Mutating a minibinder against a Gcp-like domain-containing protein

The target was a Gcp-like domain-containing protein from Candidatus Pelagibacterales.

Target sequence: MNFLVIDSSLNKICFFSKFNNNCYNKSYESTKNNYDQFSVLLFAFLRENNINLDNIGHLFVNHGPGNFSGIRISIATAKGLAITNKLDLYGFNSNDLKNMNYLEIIDLYDKGKLKKNLIKPHYLS

Starting binder sequence: MSIIELLKELFKLLKKPSVSGKDKKEIKKLFNKIKKLAENASDTEKEEFVAAFAQGVTLTEDKINLLL

All structures and binding outcomes here were predicted by computation, not measured.

Trial 1 made I64L in the starting binder, the first reference, at a loop residue that grazed target K79. Predicted binding was essentially unchanged, and I64 stayed. Leucine, similarly hydrophobic, made the same faint contact.

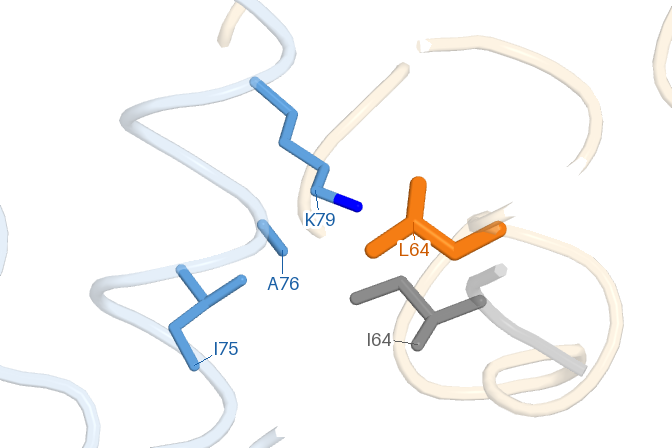
I64L near target I75, A76 and K79, with the old side chain gray, the new one orange and target residues blue. Dashes in these pictures mark polar contacts in a single prediction; the text follows the consensus of the predictions, so the two can differ.

Trial 2 combined F31V and E61V. In helix 2, F31 rested on target I83, while loop residue E61 formed a salt bridge with target R72. The pair was predicted to strengthen binding greatly and became the reference. V31 still touched I83, and V61 lay against target R72 and I75. Binder I34 and E39 gained contacts with target I83 and K86, respectively, and binder N65 hydrogen-bonded to the backbone of target I119. Nonpolar packing may have suited position 61 better than charge, although neither mutation was tested alone.

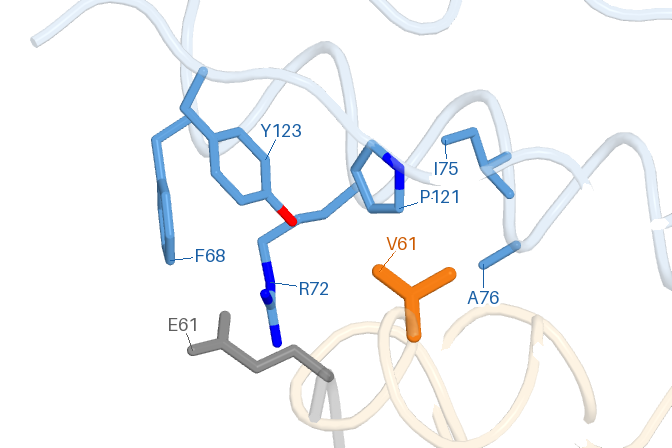
E61V with target R72, I75 and P121.

Trial 3 made K46Q and F53Q in helix 3, where K46 touched target T84 and F53 covered target K79, G80 and I83. The variant scored far below the reference and was dropped. It could not be placed reliably on the target. A polar amide may have been a poor replacement for the ring, but K46Q could also have contributed.

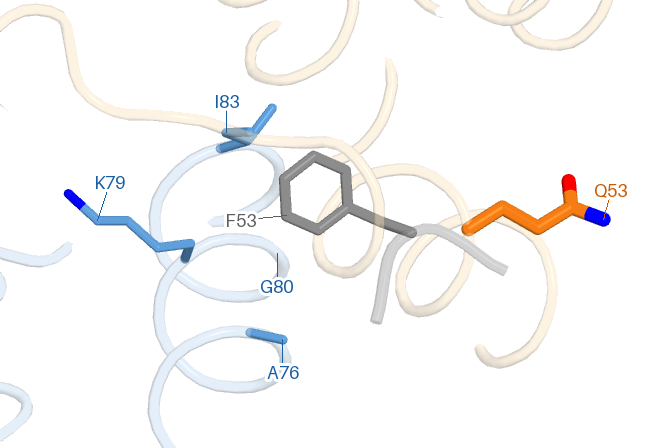
F53Q overlaid on the reference pose, with target A76, K79, G80 and I83.

Trial 4, F49G, removed a helix 3 ring that leaned on target I83 and T84. The predicted effect was strongly negative, so F49 stayed. The binder adopted a different pose, with G49 only brushing target A76. Glycine probably both emptied a hydrophobic contact and loosened the helix.

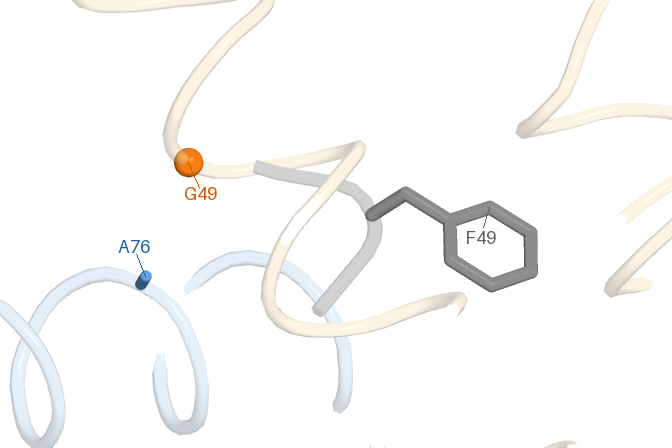
F49G near target A76, with the old binder overlaid on the new pose.

Trial 5 paired E47D with L59M. E47, in helix 3, touched target F43 and formed a salt bridge with target R47; the backbone of loop residue L59 hydrogen-bonded to target R72. The pair was expected to hurt binding badly and was discarded. The pose shifted, D47 had no stable contact, and M59 met target D36, Q37 and V40. Binder N65 also lost its bond to target I119. Aspartate may have been too short to hold the salt bridge.

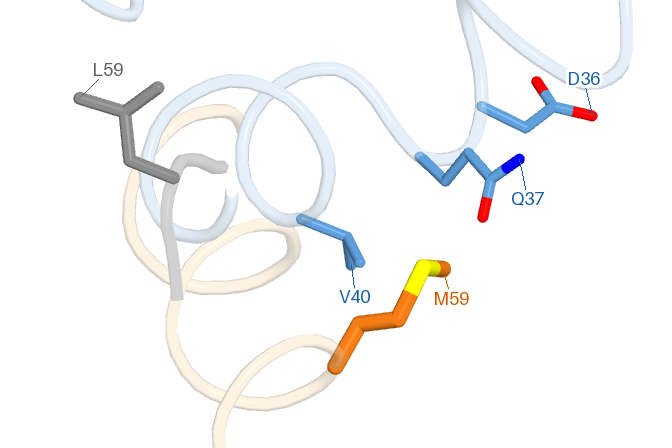
L59M with target D36, Q37 and V40, the old binder overlaid on the new pose.

Trial 6 made F53V, replacing the ring over target K79, G80 and I83. It scored about level with the reference, which was retained. Valine touched target A76 and G80, and binder F49 and V50 also reached G80, though some contacts elsewhere disappeared. A smaller hydrophobic residue apparently sufficed, perhaps because its neighbors compensated.

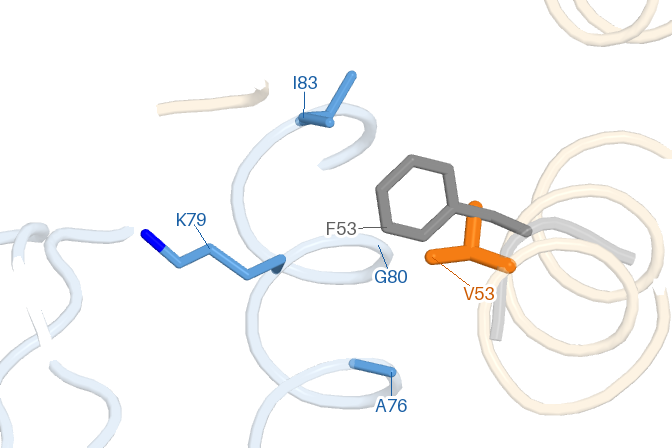
F53V with target A76, K79, G80 and I83.

Trial 7 introduced T58A at the end of helix 3, where threonine sat against target R72 and I73. It was predicted to strengthen binding and was carried forward. Alanine kept the I73 contact and hydrogen-bonded to R72 through its backbone, while binder N65 gained contact with target K79. Its small size and preference for helices may have let this turn settle more comfortably.

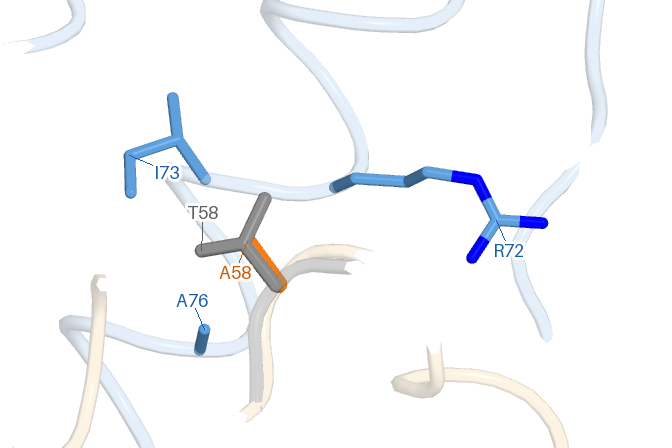
T58A with target R72, I73 and A76.

Trial 8 combined V50W and L68F. V50, in helix 3, touched target F43 and L81, while terminal L68 grazed target K79 and I83. The predicted effect was strongly negative, and neither was kept. W50 additionally reached target L53, G80 and T84, and F68 touched I83 and made a backbone hydrogen bond to K79. However, binder E39 and K46 lost their hold on target K86 and T84. The added bulk may have displaced useful contacts.

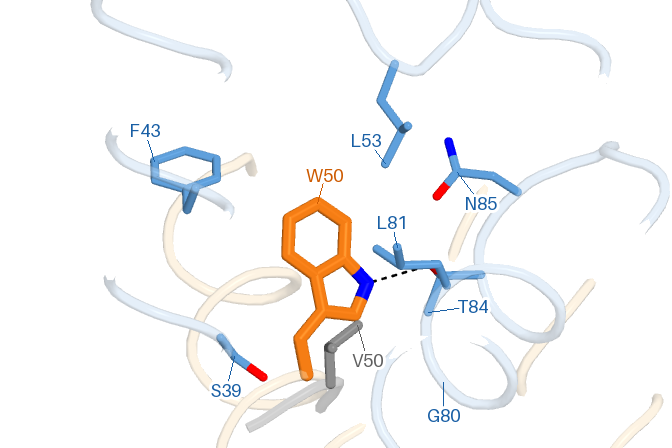
V50W with target F43, L53, G80, L81 and T84.

Trial 9 tested E47D alone, shortening the side chain that met target F43 and R47. It was predicted to weaken binding greatly, and E47 stayed. No dependable pose emerged. Because the charge was unchanged, glutamate's reach or greater helix preference probably mattered, and this mutation could have accounted for the result of trial 5.

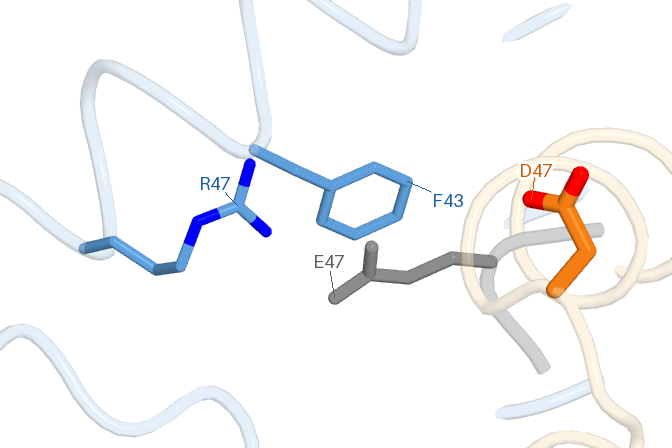
E47D overlaid on the reference pose, with target F43 and R47.

Trial 10 made I3R and L68I. I3, in helix 1, lightly touched target T84, as L68 did target K79 and I83. The variant scored far below the reference and was set aside. R3 had no lasting contact, and I68 remained peripheral. Binder E39 and K46 lost packing against target K86 and T84, and binder N65 lost a hydrogen bond to K79. The mutated residues' own contacts did not explain so large an effect.

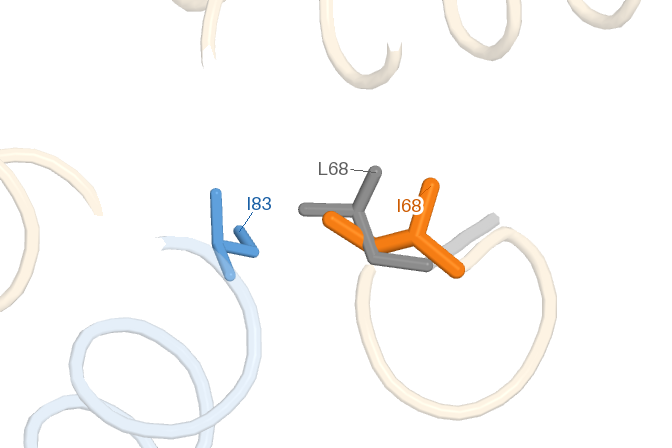
L68I beside target I83.

Trial 11 paired E39F with L59Y. E39, in helix 2, formed a salt bridge with target K86, and the L59 backbone bonded to target R72. The mutations were expected to hurt severely and were dropped. The binder's placement was uncertain. Loss of the charge pair or crowding by tyrosine could have been responsible.

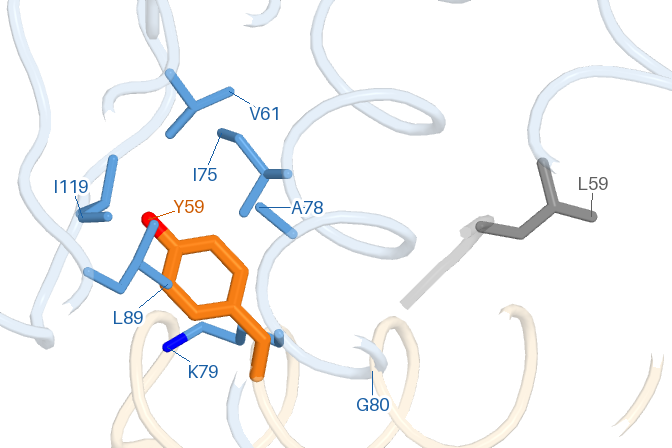
L59Y overlaid on the reference pose, with target I75, K79 and I119.

Trial 12 made L59G and L68N, replacing the leucine whose backbone bonded to target R72 and the one skimming target K79 and I83. The predicted effect was positive, and this became the reference. G59 kept the backbone bond, while N68 hydrogen-bonded to K79 and the backbone of target N117. Binder V61 gained packing against target P121, and binder I64 against target I75 and K79, although binder D62 and N65 lost bonds to target Y123 and K79. Glycine's flexibility and asparagine's polar amide may have improved the tail's fit, but their shares could not be separated.

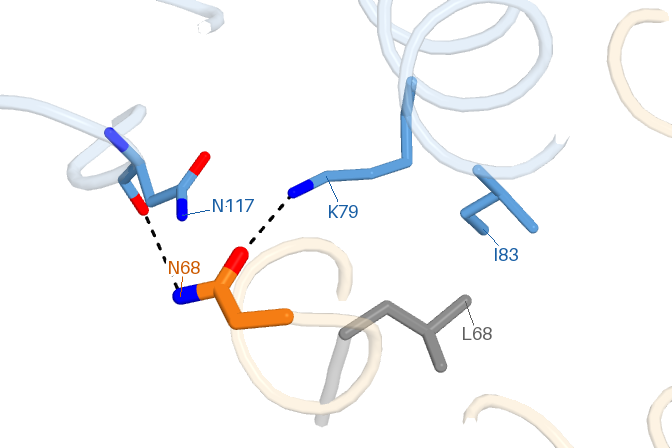
L68N with target K79, I83 and N117.

Trial 13 combined A54L and N68M. A54, in helix 3, sat against target A76 and T77, and N68 bonded to target K79 and N117. The pair was predicted to weaken binding sharply and was discarded. L54 also reached target S39, while M68 touched K79 and N117 without hydrogen bonds. Binder K46 gained a salt bridge to target D54, but binder Q55 lost its bonds to the backbone of target Y35 and D36. Crowding at 54, loss of the amide at 68, or both were plausible causes.

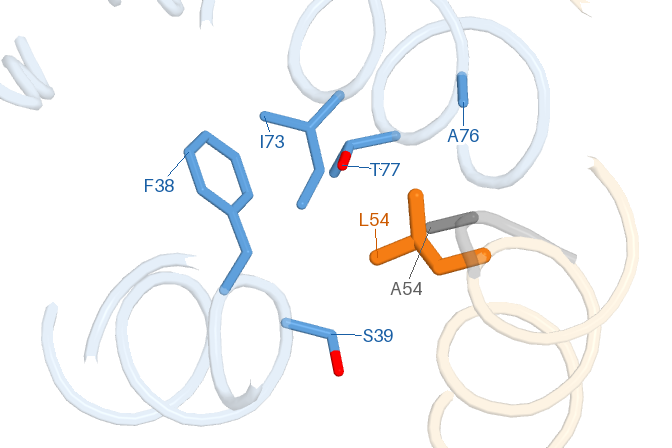
A54L with target S39, A76 and T77.

Trial 14 made F49S and F53T. F49 lay on target I83 and T84, and F53 on target A76, K79, G80 and I83. The variant scored far below the reference, so both rings stayed. In a different pose, S49 had no consistent partner and T53 touched only K79. Small polar residues probably could not cover this largely nonpolar surface.

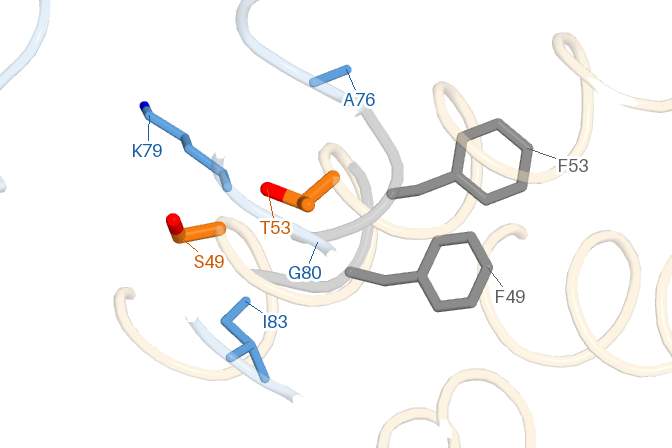
F49S and F53T with target A76, K79, G80 and I83, the old binder overlaid on the new pose.

Trial 15, K46E, reversed the charge of the residue resting on target T84. The predicted effect was strongly negative, and K46 was retained. The pose changed, leaving E46 without a stable contact. Repulsion from target D54, which lysine had reached in trial 13, was one possible reason.

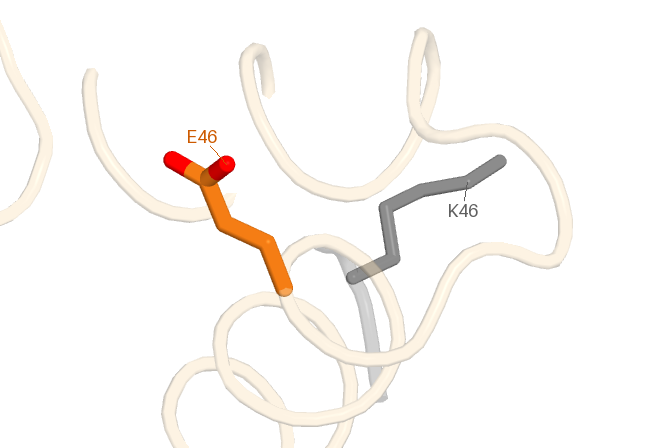
K46E, with the old binder overlaid on the new pose and no target residue close enough to draw.

Trial 16 paired E47F with L67Y. E47 engaged target F43 and R47, and loop residue L67 touched target K79. The pair was expected to hurt binding greatly and was dropped. F47 contacted target S39, V40 and F43 but lacked the salt bridge, Y67 moved to target I83, and binder N68 lost its bond to target N117. The missing charge pair was a likely contributor, though it was not isolated.

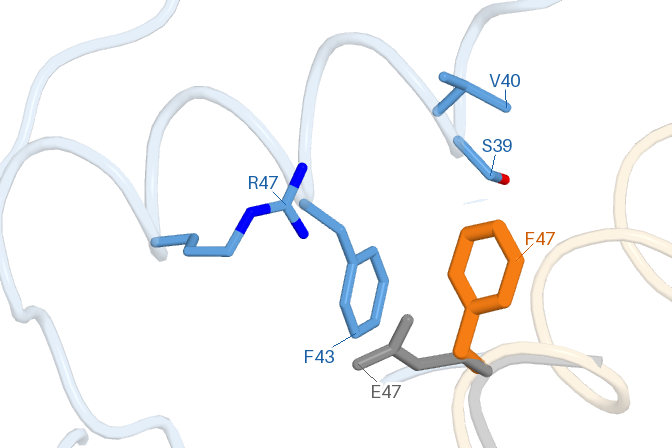
E47F with target S39, V40, F43 and R47.

The best design came from trial 12. It carried F31V, T58A, L59G, E61V and L68N, and its predicted binding was far stronger than that of the starting binder.

Final binder sequence: MSIIELLKELFKLLKKPSVSGKDKKEIKKLVNKIKKLAENASDTEKEEFVAAFAQGVAGTVDKINLLN

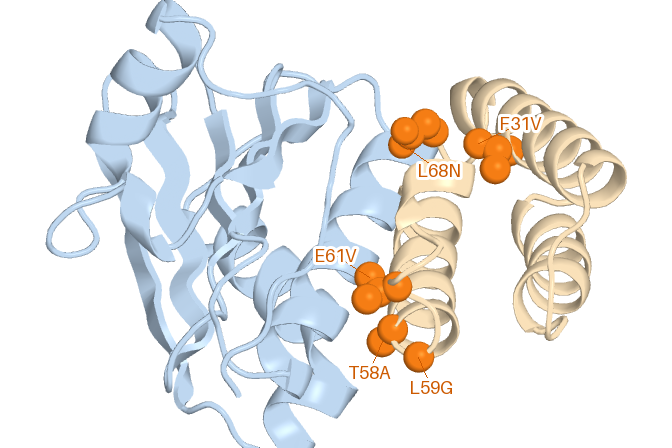
The final complex, with the target pale blue, the binder pale orange and side chains differing from the start as orange spheres.

The predictions favored a hydrophobic face on binder helix 3, formed by F49, V50, F53, A54, V57 and A58, lying along the target helix from R72 to T84. Phenylalanine was preferred at 49, valine was tolerated at 53, and alanine improved on threonine at 58. Around that face, the favored binder kept E47 paired with target R47, K46 against target T84, E39 beside target K86 and Q55 bonded to the target backbone. As pairs, valines at binder 31 and 61 were favored, as was glycine at 59 with a hydrogen-bonding asparagine at 68.

The predictions argued against shortening binder E47, reversing the charge at 46 or stripping the ring from 49. Less certainly, since these came with other mutations, they disfavored polar residues at 53 and extra bulk at 50, 54 or 59, even where it added contacts.